Side-chain changes in a minibinder against type II secretion system protein M

The target, type II secretion system protein M from Campylobacterales: MNMMTLQRYRNEIILFITAMFAIYAFYYKLSATNYVNENKALIQKQISEIIEIESYKKQWKNKGIANKVKIFKRIVPASKVKHFSKKSTKVTLSYINLNTNELNKISNKLLNMPIQIIKLRIKESSKNKFTMEFTCKW

The starting 66-residue minibinder: SFEIEYEDLVLPDPESREIQKKLIKLAVNVAIGDVEEARKLILELLRESDDPKVLAFVNEAREYIN

Here is the predicted structure of the unmutated complex.
């Protein structure tokens, strides 16, 4: 009885095990596919976040430079600043009656800033008195 | 009276930025009358750049201090 019963259910047991493996393989395939799609979406999101972060760094860099160029208005007495015109990414400055120390101080500040100098004019207006004019952008 | 436009000289590469720094230093030293430093910078710029605008400025500075 047990031997015939076991042989009789042998096919049903094989079908059940086969169905379980087929179901498992199907769910594993779906999970692997979903995992790949989730990683692809995660990678795309990470790339988008990196691009956004680089954009914020660029904006902070430009705002930082725009604030730093305001120092050129204060680096000498206001009476020596003939002209100051600041735009979002460009500035023009003109100075009068600079002494040698003030000229060197302004030029050293220019050298240490990440800015493009478009125009620079320096003239000795009288003994040890200089005019300086520059335009720069960033 | 030195006047130079740096628009074509200021590119984001490191060599152009060093040339720009030397041009600014040259302009300042010529203006204040430090002839020795100005001549040093002229020689450095002549060795380091073939840009016609740099060479024109360097030649103008050389004539001014003579």
């Amino acid at each position: 009885m047990n031997m015939m019963t076991l042989q009789r259910y042998r096919n049903e047991i094989i079908l059940f095990i086969t169905a379980m493996f087929a179901i498992y393989a199907f769910y594993y395939k779906l999970s692997a596919t979903n995992y790949v799609n989730e990683n692809k979406a995660l990678i795309q999101k990470q790339i988008s976040e990196i691009i956004e972060i680089e954009s914020y760094k660029k904006q902070w860099k430009n705002k930082g430079i725009a604030n730093k160029v305001k120092i050129f208005k204060r680096i000498v007495p206001a009476s020596k600043v003939k002209h100051f015109s600041k735009k979002s990414t460009k500035v023009t400055l003109s100075y009068i009656n600079l002494n040698t120390n003030e000229l060197n101080k302004i030029s050293n500040k220019l050298l240490n800033m990440p800015i493009q100098i478009i125009k620079l004019r320096i003239k000795e207006s009288s003994k040890n008195k200089f005019t300086m004019e520059f335009t720069c952008k960033w | 009276s030195f006047e130079i436009e740096y628009e074509d000289l200021v590119l984001p590469d490191p060599e152009s930025r060093e040339i720009q720094k030397k041009l600014i230093k040259l302009a300042v030293n010529v203006a204040i009358g430090d002839v020795e430093e100005a001549r040093k910078l002229i020689l450095e710029l002549l060795r380091e750049s073939d840009d016609p605008k740099v060479l024109a400025f360097v030649n103008e500075a050389r004539e001014y201090i003579n």

The target site combined strand residues Gln116 to Glu124 and Phe130 with a helical face bearing Thr100, Leu103, Asn104, Ser107 and Leu111. The binder met it with its first strand and first helix. Nothing was measured; all structures and effects on binding were computed predictions. Below, changed residues belong to the binder and their contact partners to the target, and the parent sequence means the best design up to that point.

1. The first mutant changed Ile4 to Met in the strand and Arg17 to Val in the helix. Ile4 had grazed Leu120, while Arg17 had touched Pro114 and hydrogen-bonded to the Met113 backbone. Computed binding stayed about level, and neither change was kept. Met4 made a backbone hydrogen bond with Ile122, possibly offsetting the lost arginine contacts.

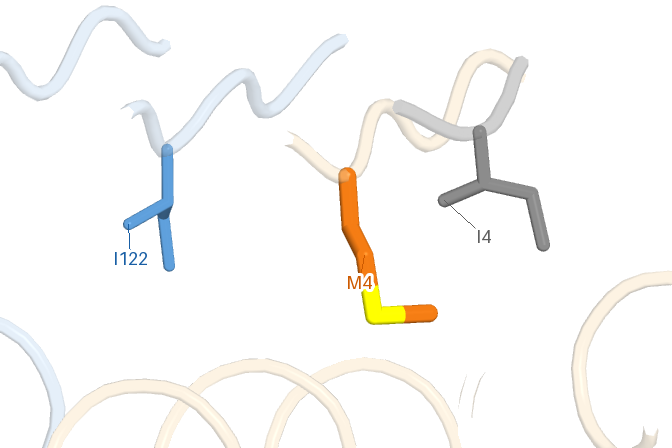
Ile4 to Met beside target Ile122, with the old side chain overlaid in gray, the new one in orange and the target in blue. Only one of the repeated predictions is pictured each time, with dashes for its possible hydrogen bonds; some don't hold up in repeat predictions, and the text doesn't count them.

2. Lys25 to Val and Ala31 to Leu altered helix residues that had rested against Leu111 and against Ile122 and Phe130, respectively. The mutant underperformed in silico and was dropped. It could not be placed reliably on the target, so crowding by the larger leucine was only a conjecture.

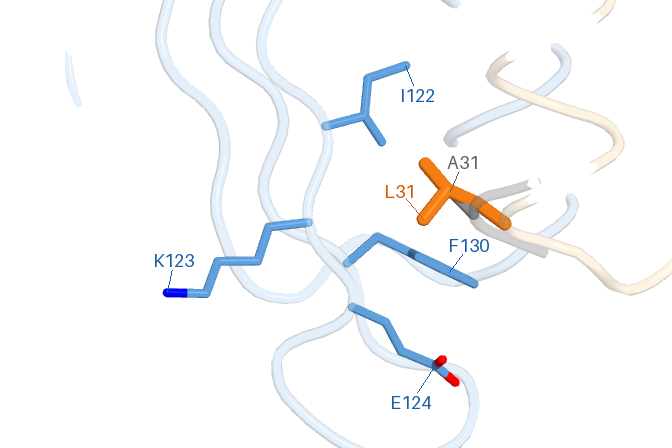
Ala31 to Leu near target Ile122, Lys123, Glu124 and Phe130.

3. Ser1 to Gln replaced a terminal residue that had brushed Lys123, and Glu48 to Asp a second-helix residue with no lasting partner. The modelled interaction was essentially unchanged, and the parent sequence stood. Gln1 lay against Lys123, but binder Tyr6 and Ile32 lost touch with Leu120 and Thr100, perhaps cancelling any gain.

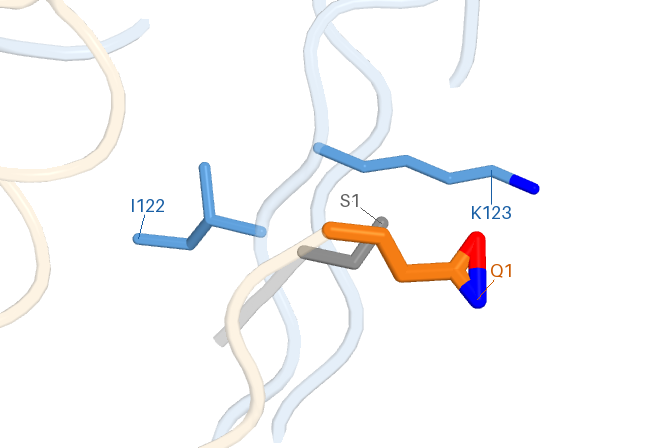
Ser1 to Gln with target Ile122 and Lys123.

4. Tyr6 to Phe removed a hydroxyl from the strand residue lying on Leu120, and Asp8 to Ala removed a loop charge that had no regular contact. Computed binding went up, and both changes were kept. Phe6 stayed on Leu120, Ala8 skimmed Gln116, Ile117 and Ile118, and binder Glu3 gained a salt bridge to Lys123. Less polar side chains probably suited this hydrophobic stretch, though neither change was tested alone.

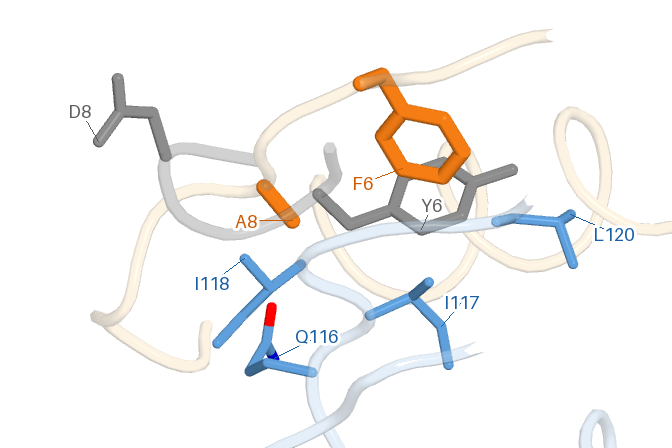
Tyr6 to Phe and Asp8 to Ala, overlaid beside target Gln116, Ile117, Ile118 and Leu120.

5. Glu3 to Ala removed that salt bridge to Lys123, while Glu15 to His altered a loop outside the interface. The pair was predicted to improve binding and entered the parent sequence. Ala3 only grazed Arg121 and Ile122, and His15 found no partner, so the contacts did not explain the gain.

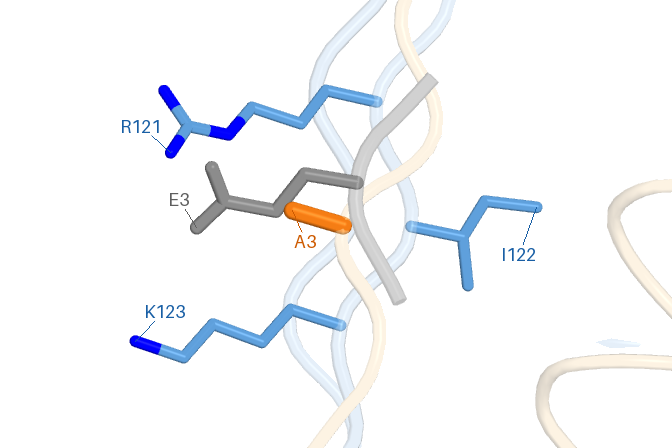
Glu3 to Ala opposite target Arg121, Ile122 and Lys123.

6. This mutant combined Ile4 to Met, Glu7 to Lys and Ala27 to Leu. The old contacts had all been faint: Ile4 with Leu120 through Ile122, Glu7 with Ile117 and Ile118, and helical Ala27 with Leu120 and Ile122. It outperformed the parent sequence in silico and replaced it. Leu27 settled against Leu120 and Ile122, Met4 formed a backbone hydrogen bond with Ile122, and Lys7 stayed peripheral. Fuller hydrophobic packing and closer strand pairing may both have contributed.

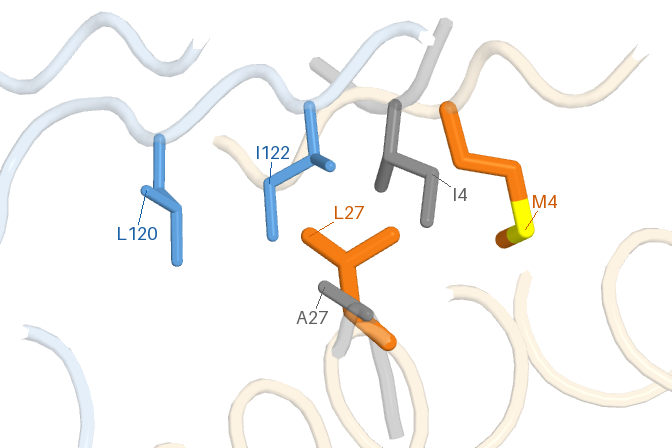
Ile4 to Met and Ala27 to Leu around target Leu120 and Ile122.

7. Next came Phe2 to Trp, Ala8 to Leu and Val10 to Gln. Phe2 had touched Ile122 and paired with the Glu124 backbone, Ala8 had both touched and paired with Ile118, and Val10 had lacked a stable partner. The modelled interaction became far weaker, and the mutant was discarded. The backbone bonds survived, but Trp2 left Ile122 for Glu124 and Leu8 reached Gln116. The bulkier side chains may have fitted less well.

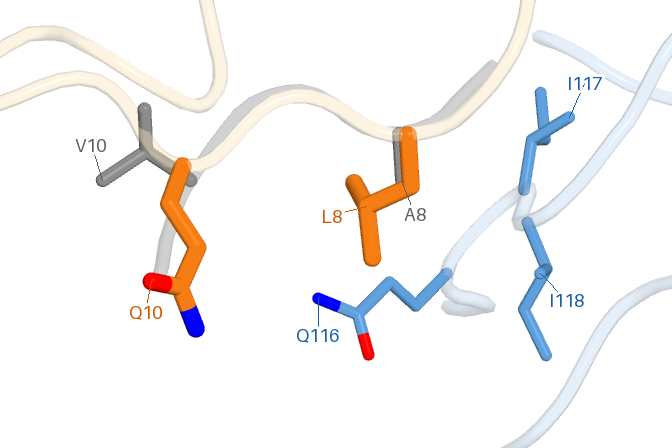
Ala8 to Leu and Val10 to Gln near target Gln116, Ile117 and Ile118.

8. Ser1 to Asn accompanied Phe6 to Asp. Ser1 had scarcely reached Glu124, whereas Phe6 had covered Ile117 and Leu120 and bonded to the Leu120 backbone. Computed binding fell steeply, leaving the parent sequence in place. Asp6 instead met Lys119 and formed a salt bridge with Arg121, while binder Phe2 and Met4 lost their backbone bonds. The charge apparently drew the strand out of alignment.

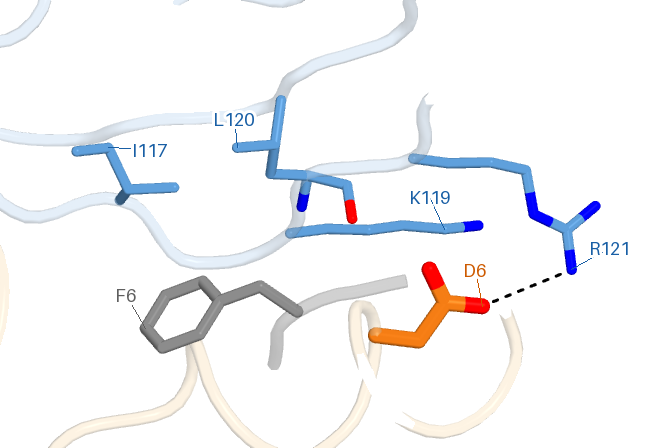
Phe6 to Asp among target Ile117, Lys119, Leu120 and Arg121.

9. Phe6 to Pro and Ile24 to Tyr altered strand and helix residues that had shared Ile117 and Leu120, with Ile24 also touching Leu111. The changes were expected to hurt binding greatly and were not kept. No dependable complex emerged. Proline lacks the amide hydrogen used in strand pairing, and tyrosine may have been too large.

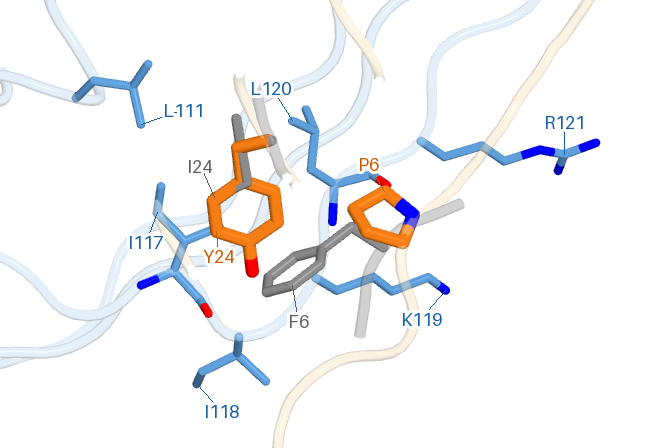
Phe6 to Pro and Ile24 to Tyr, superposed on the earlier pose near target Leu111, Ile117 and Leu120.

10. Phe6 to Glu replaced the ring on Ile117 and Leu120, and Val28 to Gln a helix residue touching Ser107. This mutant underperformed badly in silico and was set aside. Its placement was uncertain, but burying a carboxylate against hydrophobic side chains would probably have been costly.

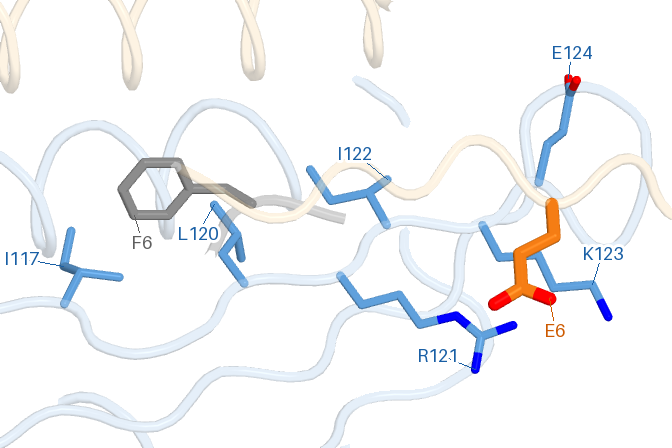
Phe6 to Glu, superposed on the earlier pose near target Ile117, Leu120 and Ile122.

11. Ala3 to Glu restored the original residue where alanine had come to touch Lys123, and Asp13 to Gly altered a loop position with no lasting contact. The modelled interaction got stronger, and both changes were retained. Glu3 touched Lys123 and formed a salt bridge with Arg121. Charge pairing may have helped here, but removing Glu3 had also accompanied a gain, so the loop changes, each removing an acid, may have mattered instead.

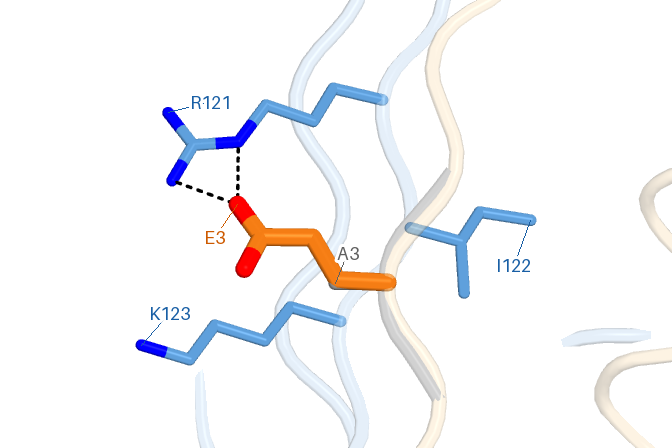
Ala3 to Glu opposite target Arg121, Ile122 and Lys123.

12. Met4 to Tyr and Ala8 to Asp changed residues paired with the backbones of Ile122 and Ile118, respectively. They were predicted to impair binding severely and were rejected. Tyr4 kept its backbone bond, but Asp8 did not, and binder Phe6 lost its packing against Ile117 and Leu120. Aspartate beside hydrophobic Ile118 seemed the likelier cause, consistent with mutant 4.

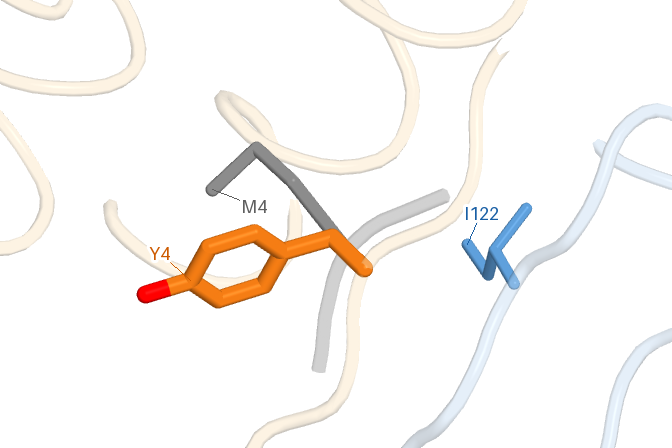
Met4 to Tyr beside target Ile122.

13. Glu5 to Val was paired with Phe6 to Met. Glu5 had lain against Lys119 and Arg121, forming a salt bridge with the lysine, and Phe6 against Ile117 and Leu120. Computed binding went down sharply, and the parent sequence remained. Val5 kept both neighbours without the salt bridge, while Met6 kept the backbone bond to Leu120 but no longer covered that residue. Either loss could have been responsible.

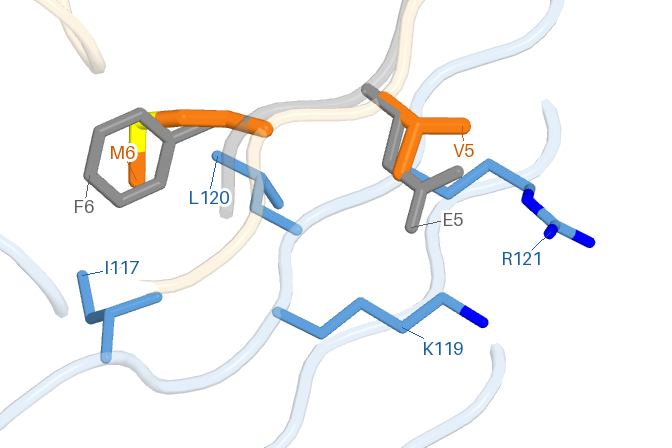
Glu5 to Val and Phe6 to Met with target Ile117, Lys119, Leu120 and Arg121.

14. Phe2 to Lys replaced the partner of Ile122 and Glu124, and Ala31 to Lys a residue in light contact with Leu103, Ile122 and Phe130. In silico the mutant fell far below the parent sequence and was dropped. Lys31 reached Ile122 and bonded to its backbone, while binder Met4 lost its bond there and Lys2 disengaged. Loss of the ring, or competition from Lys31, may have loosened the strand.

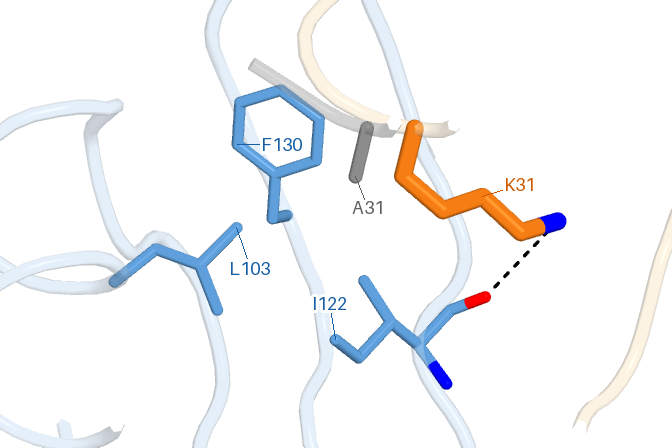
Ala31 to Lys near target Leu103, Ile122 and Phe130.

15. Phe6 to Asp, Ile24 to Tyr and Lys25 to Arg changed residues that together had covered Leu111, Ile117 and Leu120. The modelled interaction weakened greatly, and none was carried forward. The binding geometry was unresolved, though the first two changes had each appeared in earlier losses and plausibly disrupted the hydrophobic centre.

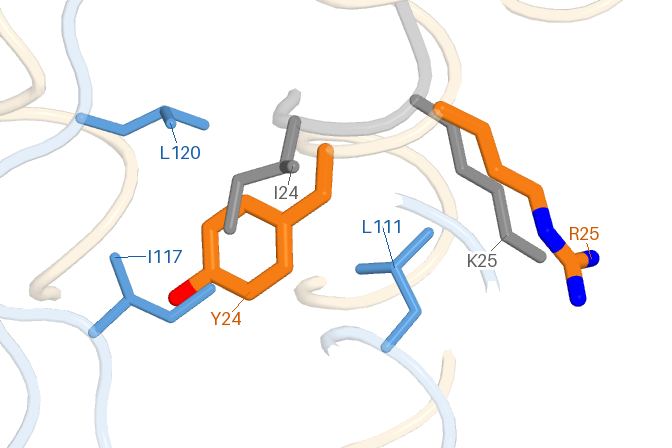
Ile24 to Tyr and Lys25 to Arg, superposed on the earlier pose near target Leu111, Ile117 and Leu120.

16. Ala8 to Val and Leu27 to Phe enlarged residues resting on Ile118 and Ile122, respectively. The pair was expected to hurt binding markedly and was not adopted. Val8 retained only its backbone bond. Phe27 touched Leu120 and Ile122, but binder Ile24 lost Leu120 and binder Phe6 lost Ile117, suggesting that added bulk displaced neighbours.

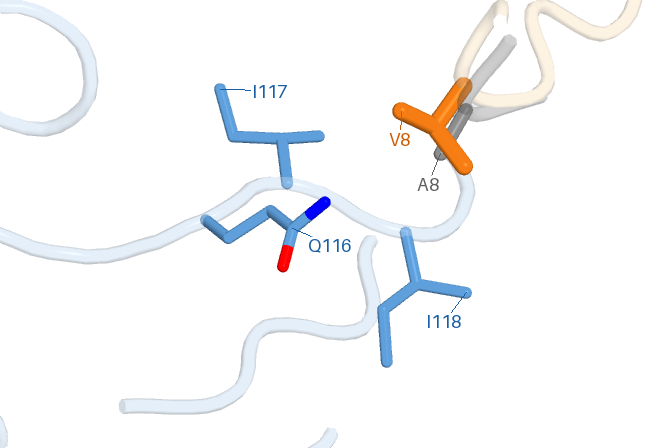
Ala8 to Val beside target Gln116, Ile117 and Ile118.

Mutant 11 was the best design overall, with a confidently modelled interface and far better predicted binding than the start. It carried Ile4 to Met, Tyr6 to Phe, Glu7 to Lys, Asp8 to Ala, Asp13 to Gly, Glu15 to His and Ala27 to Leu.

Its sequence: SFEMEFKALVLPGPHSREIQKKLIKLLVNVAIGDVEEARKLILELLRESDDPKVLAFVNEAREYIN

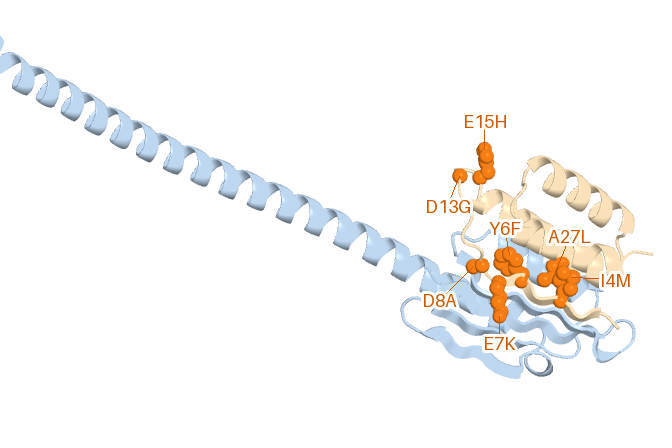
The final complex, with the target pale blue, the binder pale orange and side chains that differ from the start as orange spheres.

The predictions favored a binder strand paired along the target's strand, with backbone hydrogen bonds from positions 2, 4, 6 and 8 to Glu124, Ile122, Leu120 and Ile118. Its side chains served two roles: Phe2 and Phe6 covered hydrophobic target residues, while Glu3 and Glu5 met the basic Arg121 and Lys119, although the evidence for Glu3 was mixed. Position 8 did best as a small, uncharged alanine. From the binder helix, aliphatic Ile24 and Leu27 completed the hydrophobic centre, with Lys21, Lys25, Val28 and Ile32 lying along the target's helical face.

Because changes always came in groups, preferences at single positions remained inferences. The predictions disfavored mutants that replaced Phe6 with an acid, proline or methionine, put lysine at positions 2 and 31, or added bulk at positions 8, 24, 27 or 31. New side-chain contacts did not compensate when strand pairing or the packing around target Ile117, Leu120 and Ile122 was lost.